The surface this antibody Fv covers is made of helices, short strands and a loop, with nonpolar side chains lying beside a run of acidic ones. It belongs to a family 1 glycosyl transferase from Synechococcus sp. BS56D, and the sequence shown may be a single domain of that protein.

Target: MKIFEYMLARKHIISAKTSSISEIGNEQHFFFYDIDSAESMDTALAASLLAIKKSDYTLPLKAYQHVTSSFTWDARVSRIVDLATQLY

Starting design: VH: QVQLLQSGAELVRPGASVTLSCKASGYTFTNYLMHWVKQTPVRGLDWIGAFSPLHEVSASNQKVKGRAILTADKSSSTAYMELRSLTSEDSAVYYCTRGPGPVLLSVWGTGTTVTVSS VL: DVLMTQTPLSLPVSLGGQASISCRSSQSLLDSNGNNSLEWYLQKPGQSPKLLIYKVSNRASGVPDRFSGSGSGTDFTLKISRVETEDLGVYYCFQDNIKGNTFGGGTKLEIK

Modelled complex:
């Protein structure tokens, strides 16, 4: 589960907007793209590179806070987070 | 100069899997998507999907969802495509090509021929 | 998926003549900014494809001005004036605008 690994690492994230990802976060955490559109994926990549260049870590910080506050109280989610950090 | 060098020809059996590689040089690998395109004499060129080495995520043609797995190794600047559950319809030349910019697919790899024989 | 239909499939021309290749999409390629994400590629025999035209009418670096693209919405045209032997091969249109990324079926440019 690489999405949690990236959120915990405070990395800039782009993601396809799927039902499973929507259960984890939203536009405050990720730059979204359409799973079947290279142009939308390129737009998301460009946005993340611009944020990196400007040292704008608003989304990564919100993503980290979301995972650590909203998911650590659930034992099943805590196991997923622990497994992700051990495997990667 | 930007180059994309692809692995050599593959001969595989139906039902098997194959992994194709694409070695990039001459640019910052993590700043660009890597695209994959299939070519057959009958259908011409078909876009398969794209992968972001920086974010480790992909987009793909819905017709190949779940069968084409796109990955990359950032340390070697090499992109990979694994094709699973091969049929004769997967016999083709496969290209890697770099995007993006104001133009998509501006740099093309050398191509890898895959032959699926019964 | 957006279907891209190219005509003709084969186009014989005389050296020095003109060629015109049509590409029609099943849906409009116009985005909210009024741009069309329509490209043209040439694949010469034994070579990988190369980009000729992007965003309908912009020539890629090194492409001679005898290549011109036009069109909007669903109908697009690539024109080649004063055809040379180096122009021979298969031409593909490509859209990257709406769900899926699709090439046209190709047009083989060949000498009469």
């Amino acid at each position: 589960m690489k999405i949690f690994e990236y959120m915990l690492a405070r990395k800039h994230i782009i993601s396809a907007k799927t039902s499973s990802i929507s259960e984890i976060g939203n536009e405050q955490h990720f730059f979204f793209y359409d799973i079947d559109s290279a142009e939308s994926m390129d737009t998301a990549l460009a946005a993340s590179l611009l944020a990196i260049k400007k040292s704008d870590y608003t989304l990564p910080l919100k993503a980290y806070q979301h995972v650590t506050s909203s998911f650590t109280w659930d034992a099943r989610v805590s196991r997923i987070v622990d497994l992700a950090t051990q495997l990667y | 100069q930007v180059q994309l060098l692809q692995s050599g020809a593959e001969l595989v059996r139906p039902g098997a899997s194959v992994t194709l590689s694409c070695k990039a040089s001459g640019y910052t690998f993590t700043n660009y998507l890597m695209h994959w395109v299939k070519q057959t004499p009958v259908r011409g060129l078909d876009w398969i999907g794209a992968f972001s080495p920086l974010h480790e995520v992909s987009a793909s043609n819905q017709k190949v969802k779940g069968r084409a797995i796109l990955t990359a190794d950032k340390s070697s600047s090499t992109a990979y495509m694994e094709l699973r559950s091969l049929t004769s319809e997967d016999s083709a030349v496969y290209y890697c090509t770099r995007g993006p910019g104001p133009v998509l697919l501006s740099v093309w790899g050398t191509g890898t021929t895959v032959t699926v024989s019964s | 998926d957006v279907l891209m239909t190219q005509t003709p499939l084969s186009l014989p021309v005389s050296l020095g003549g003109q060629a015109s290749i049509s590409c029609r999409s099943s849906q409009s390629l116009l985005d909210s900014n009024g741009n069309n994400s329509l490209e043209w590629y040439l694949q010469k025999p034994g070579q990988s494809p190369k980009l000729l035209i992007y965003k309908v009418s912009n020539r890629a670096s090194g492409v001679p001005d005898r290549f011109s693209g036009s069109g909007s919405g669903t109908d697009f045209t690539l024109k080649i004036s004063r055809v040379e032997t180096e122009d021979l091969g298969v031409y593909y249109c490509f859209q990257d605008n709406i769900k899926g990324n699709t090439f046209g079926g190709g047009t083989k440019l060949e000498i009469k």

Residues are numbered sequentially along each chain, and those of the binder are marked heavy or light. Every structure and every shift in binding described here comes from computation, with nothing measured.

Q: Heavy H55 lies against target I13, I14 and L45 and hydrogen-bonds to S48, while heavy E56 forms a salt bridge with target K2 and a hydrogen bond with Y6. What follows from heavy H to Y at position 55 together with E to D at position 56?

A: Predicted binding is greatly reduced, and the starting design stays. The candidate cannot be placed reliably on the target. Tyrosine may be too bulky, or aspartate too short to reach its partners.

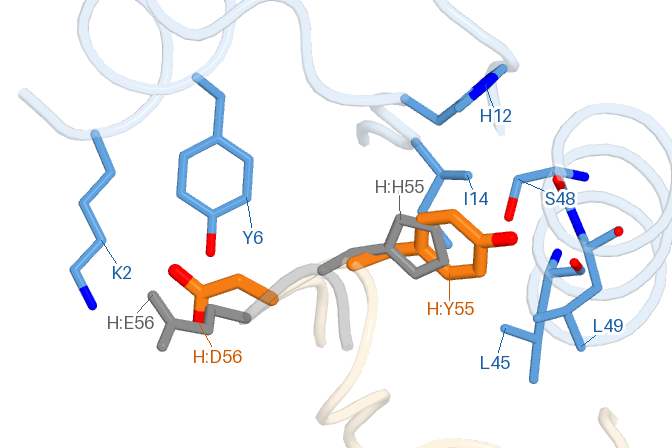
Heavy H to Y at position 55 and E to D at position 56 are overlaid on the earlier pose, with old side chains gray, new ones orange, and target residues including K2, Y6, I14 and S48 blue. Here and below, any dashes link polar atoms that lie close in one sampled model; the text goes by what most predictions agree on, which may be fewer bonds.

Q: Light D96 rests against target A38 and E39 and hydrogen-bonds to the E39 backbone. How does light D to T at position 96 fare?

A: It ranks better and becomes the best design so far. Threonine only grazes target S37 and E39, and heavy H55 loses contact with target L45. The aspartate sat close to the like charge of target E39, so relief from repulsion probably outweighs the lost contacts.

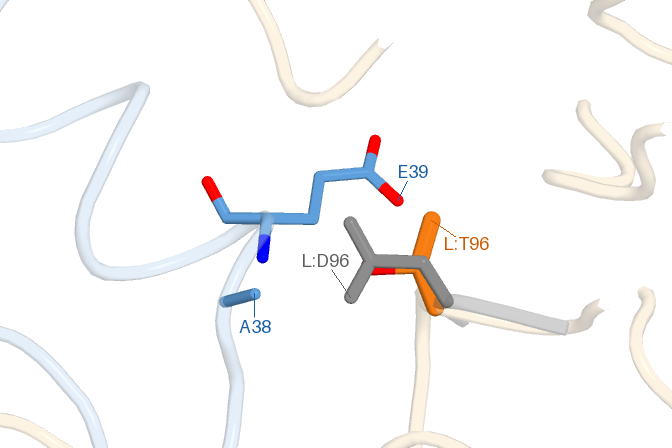
Light D to T at position 96 is shown with target A38 and E39.

Q: Heavy H55 now contacts target I14 and hydrogen-bonds to S48. What does heavy H to V at position 55 do?

A: The candidate is predicted to bind far worse and is dropped. No dependable binding arrangement emerges. Valine is short and its side chain cannot hydrogen-bond, which suggests that this site needs histidine's reach and polar ring.

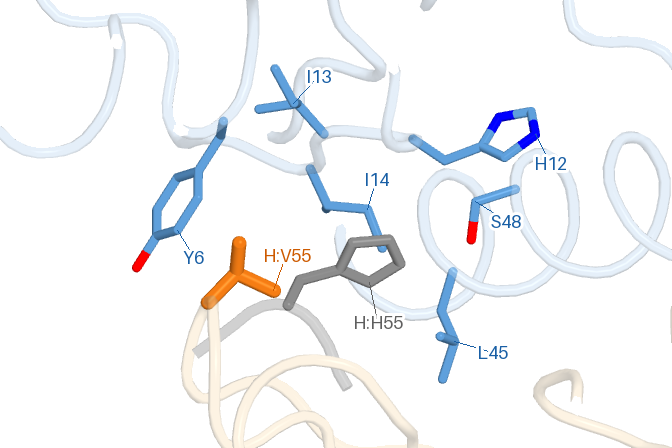
Heavy H to V at position 55 appears with target H12, I13, I14, L45 and S48.

Q: Heavy T30 brushes target L45, and heavy G101 brushes target D42. What happens with heavy T to V at position 30 and G to K at position 101?

A: Predicted affinity is higher, and both replacements are carried forward. Heavy V30 has no stable target contact, whereas heavy K101 lies against target D42 and A46 and forms a salt bridge with D42. That charge pairing is a plausible cause, though neither replacement is tested alone.

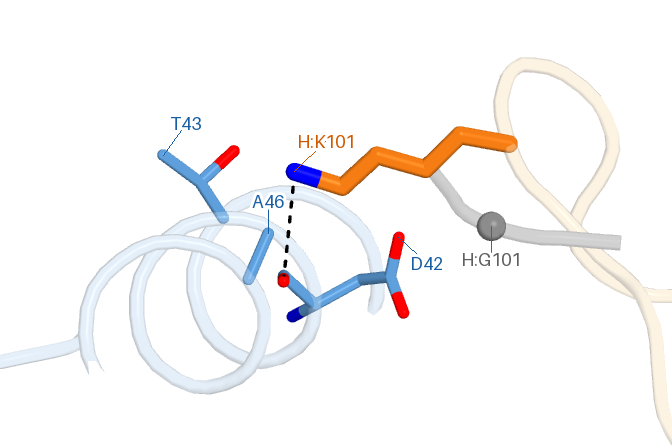
Heavy G to K at position 101 is shown with target D42, T43 and A46.

Q: Heavy S58 has a backbone hydrogen bond with target Y33. How does heavy S to H at position 58 compare?

A: Predicted binding is improved, making this the best design so far. The backbone bond persists and heavy H35 gains contact with target A38, while heavy K101 stops nestling against target D42 and light G100 loses its backbone bond to target D36. These mixed shifts do not clearly explain the gain.

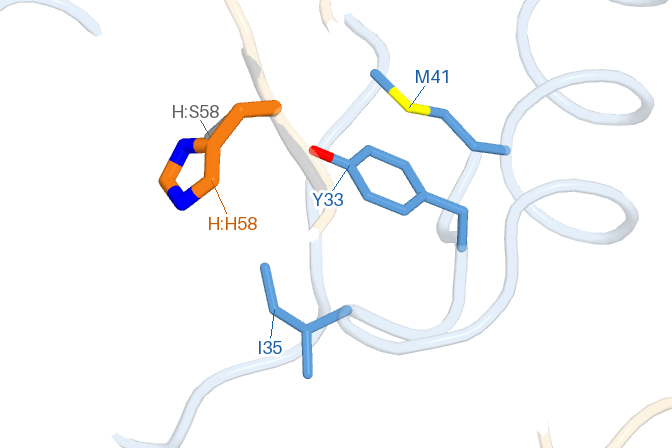
Heavy S to H at position 58 appears with target Y33, I35 and M41.

Q: Light G100 now skims target D36 and S37. What comes of light G to A at position 100?

A: Predicted binding is essentially unchanged, so glycine stays. Alanine only grazes target D36, and light K99 settles against target D34 and D36. There seems to be room for a methyl group, but little use for one.

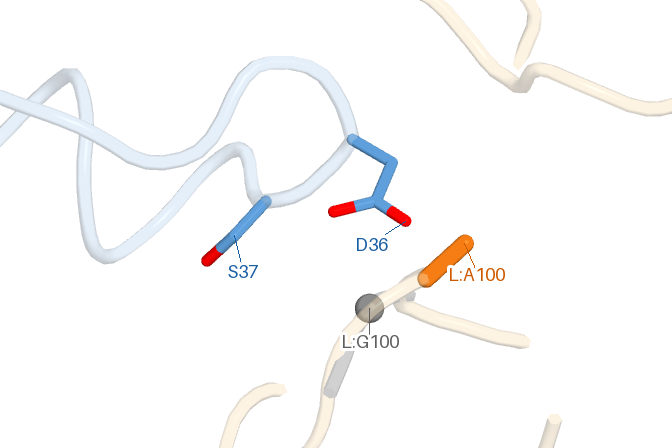
Light G to A at position 100 is shown with target D36 and S37.

Q: Heavy A59 sits against target M41. What is the effect of heavy A to Q at position 59?

A: This is a poorer predicted binder, and alanine is retained. Glutamine keeps the contact and hydrogen-bonds to the backbone of target S37, with further bonds appearing elsewhere. However, heavy H58 loses its bond to target Y33, and heavy H35 and W47 lose contact with target A38 and D36, respectively. The longer side chain probably shifts its neighbours out of place.

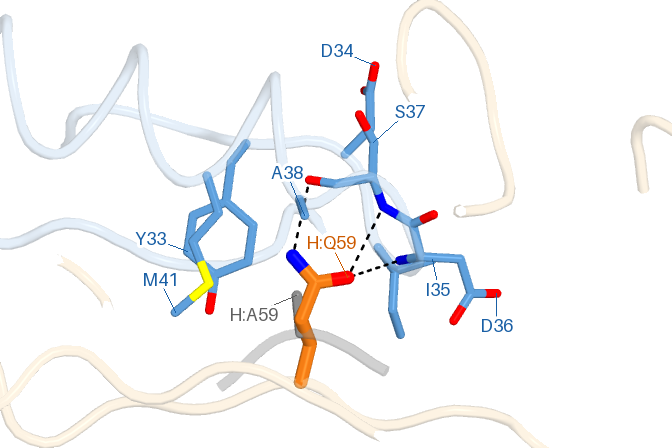
Heavy A to Q at position 59 appears with target Y33, D36, S37, A38 and M41.

Q: Heavy F51 has faint contact with target M41, and heavy E56 bonds to target K2 and Y6. How do heavy F to Y at position 51 and E to Y at position 56 fare together?

A: The pair ranks worse and is set aside. Heavy Y51 remains marginal, while heavy Y56 merely brushes target Y6, with neither the salt bridge nor the hydrogen bond. Losing these is the likely cost, although the effects cannot be separated.

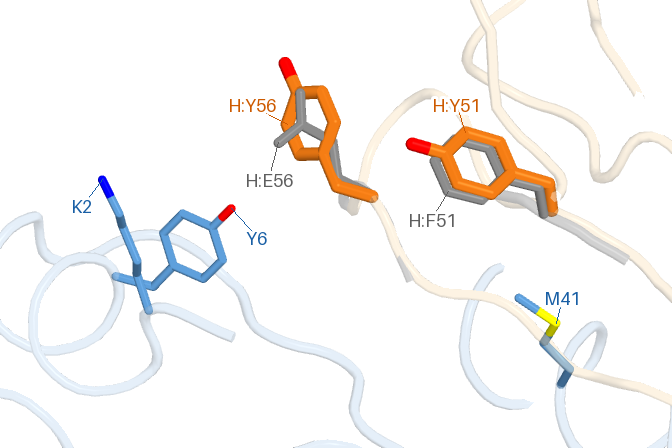
Heavy F to Y at position 51 and E to Y at position 56 are shown with target K2, Y6 and M41.

Q: Light S37, initially hydrogen-bonded to target E39, now touches it lightly. What does light S to G at position 37 do?

A: Predicted affinity is about the same, and serine stays. Glycine makes no lasting target contact, while heavy Q62, light K99 and light G100 gain contacts with target D36. The serine hydroxyl apparently contributes little by this stage.

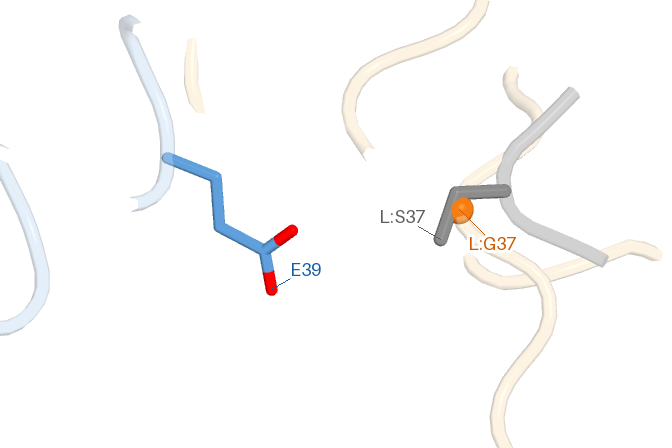
Light S to G at position 37 appears with target E39.

Q: Heavy H55 lies against target H12 and I14, hydrogen-bonding to the H12 backbone and to S48, and light N97 skims target S37 and E39. What follows from heavy H to S at position 55 with light N to H at position 97?

A: The candidate ranks far worse, and neither replacement is kept. Its position on the target is uncertain. Serine is probably too small to span histidine's partners, in line with the valine result, though the light replacement may contribute.

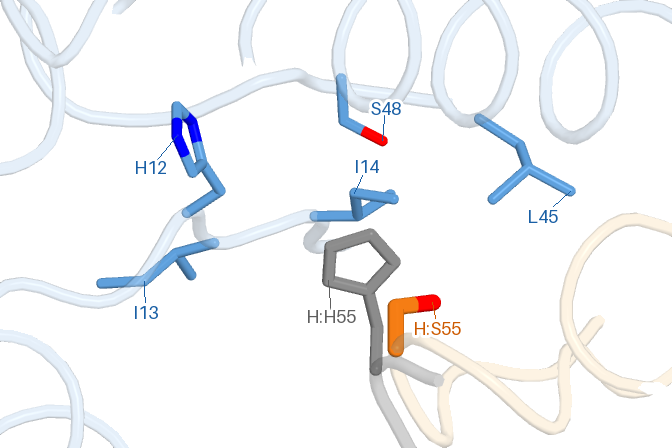
Heavy H to S at position 55 is shown with target H12, I14 and S48.

Q: Heavy E56 pairs with target K2 and Y6, and light T96 grazes target E39. What happens with heavy E to Q at position 56 and light T to K at position 96?

A: Predicted affinity is much lower, so both are discarded. Neutral glutamine loses the salt bridge and scarcely reaches target Y6. The lysine lies against target E39 without forming a salt bridge. The loss again points to the glutamate's charge, but a cost from lysine cannot be excluded.

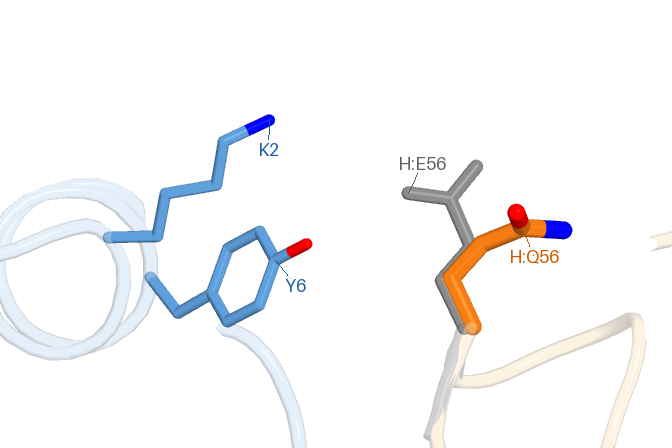
Heavy E to Q at position 56 appears with target K2 and Y6.

Q: Heavy P100 rests on target D42, while light N101 contacts target A38 and hydrogen-bonds to its backbone. How do heavy P to Y at position 100 and light N to D at position 101 fare?

A: Predicted binding is sharply reduced, and the best design so far stands. No trustworthy model of the complex results. Tyrosine could reshape the heavy loop, or aspartate could be repelled by the acidic surface.

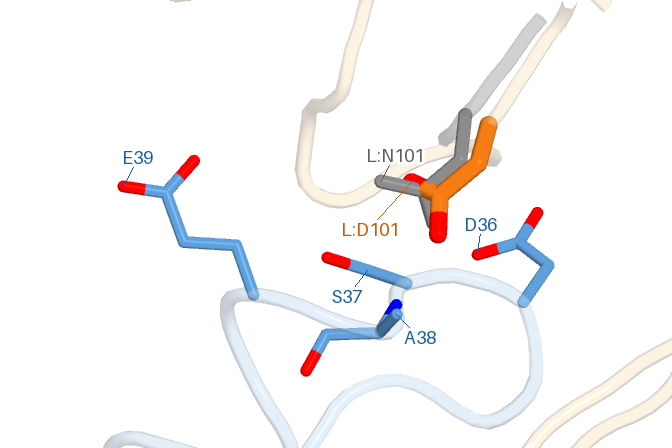
Light N to D at position 101 is overlaid on the earlier pose, with target D36, S37, A38 and E39.

Q: Light N101 still bonds to the backbone of target A38. What does light N to D at position 101 do alone?

A: It gives a far poorer predicted binder and is dropped. Again the binder has no reliable placement. Aspartate lacks asparagine's hydrogen-bond donor and brings negative charge near target D36 and E39, a likely double penalty. This replacement suffices for a large loss, leaving the effect of tyrosine at heavy position 100 unknown.

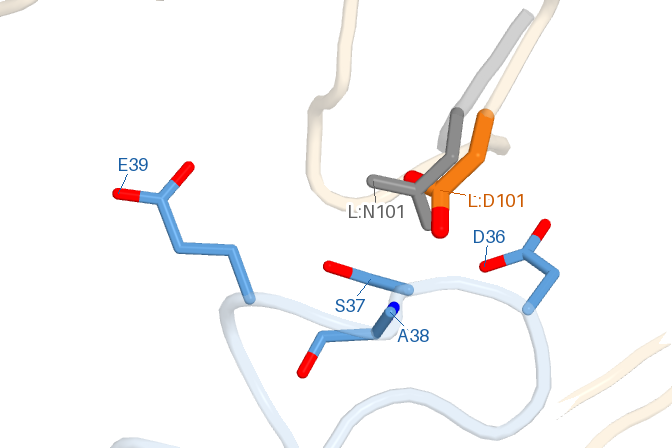
Light N to D at position 101 is laid onto the earlier pose beside target D36, S37, A38 and E39.

Q: Heavy H58 has a backbone hydrogen bond with target Y33. What comes of heavy H to V at position 58?

A: The candidate is predicted to bind worse, so histidine remains. The bond survives, and heavy V57 gains contact with target M41. Serine, histidine and valine all support the same bond, so the contacts leave the preference unexplained.

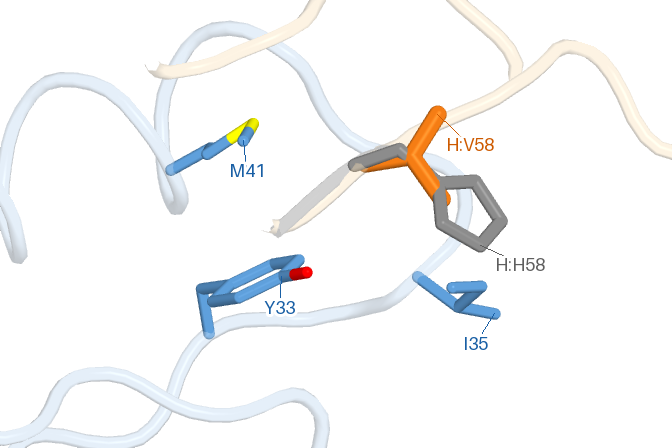
Heavy H to V at position 58 is shown with target Y33, I35 and M41.

Q: Light I98 brushes target D34 and S37. How does light I to T at position 98 compare?

A: It ranks about level, and isoleucine stays. Threonine has no consistent target contact, and light G100 regains its backbone bond to target D36. This side chain seems too peripheral to matter much.

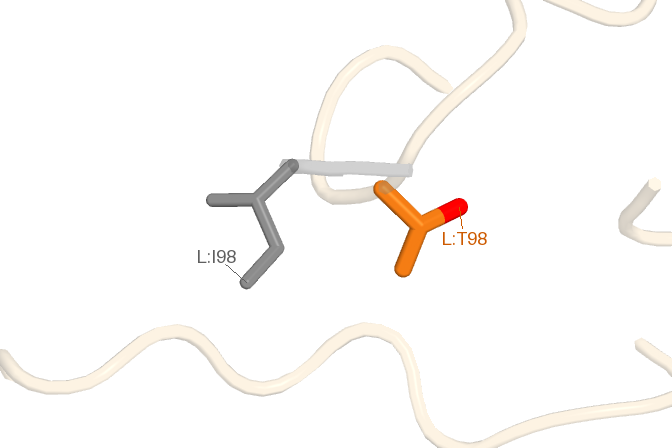
Light I to T at position 98 is shown, with no target residue near enough to draw.

The best design overall carries light D to T at position 96, along with heavy T to V at position 30, S to H at position 58 and G to K at position 101. It is predicted to bind far better than the start, and its interface is modelled with confidence.

Final design: VH: QVQLLQSGAELVRPGASVTLSCKASGYTFVNYLMHWVKQTPVRGLDWIGAFSPLHEVHASNQKVKGRAILTADKSSSTAYMELRSLTSEDSAVYYCTRGPKPVLLSVWGTGTTVTVSS VL: DVLMTQTPLSLPVSLGGQASISCRSSQSLLDSNGNNSLEWYLQKPGQSPKLLIYKVSNRASGVPDRFSGSGSGTDFTLKISRVETEDLGVYYCFQTNIKGNTFGGGTKLEIK

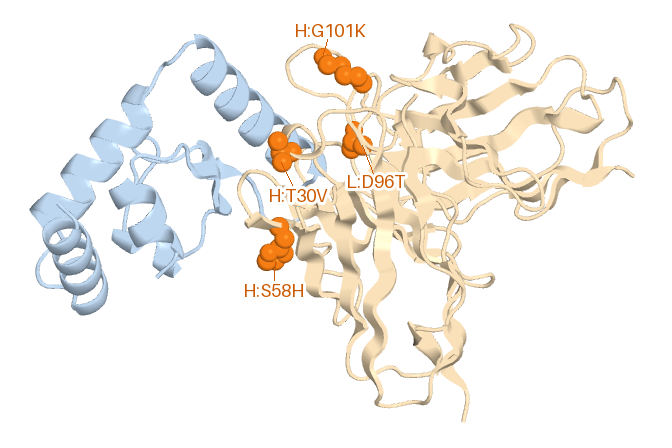
The final complex shows the target in pale blue and the binder in pale orange, with side chains that differ from the start as orange spheres.

The predictions favor a binder anchored by the second heavy-chain binding loop. Histidine at heavy position 55 links target H12 and S48 while covering I14, and glutamate at heavy position 56 reaches target K2 and Y6. Every candidate altering either ranks worse, although the glutamate is never replaced alone. Nonpolar heavy V57 lies against target I14 and Y33, and heavy H58 and S60 make backbone bonds with target Y33 and I35. Histidine is preferred to serine or valine at heavy position 58, and small alanine to glutamine at heavy position 59.

Along the target helix, heavy L33, H35, W47, P100 and L104 together cover target A38, M41, D42 and L45, and light position 101 favors a neutral amide that can bond to the backbone of target A38. Lysine at heavy position 101 may suit the nearby acids, but it arrives with another replacement and is not among the final design's firm contacts. Light positions 37, 98 and 100 tolerate the modest replacements tried, without gain. Near target D36 and E39, the predictions favor neutral polar side chains at light positions 96 and 101, and aspartate is the residue to avoid at both.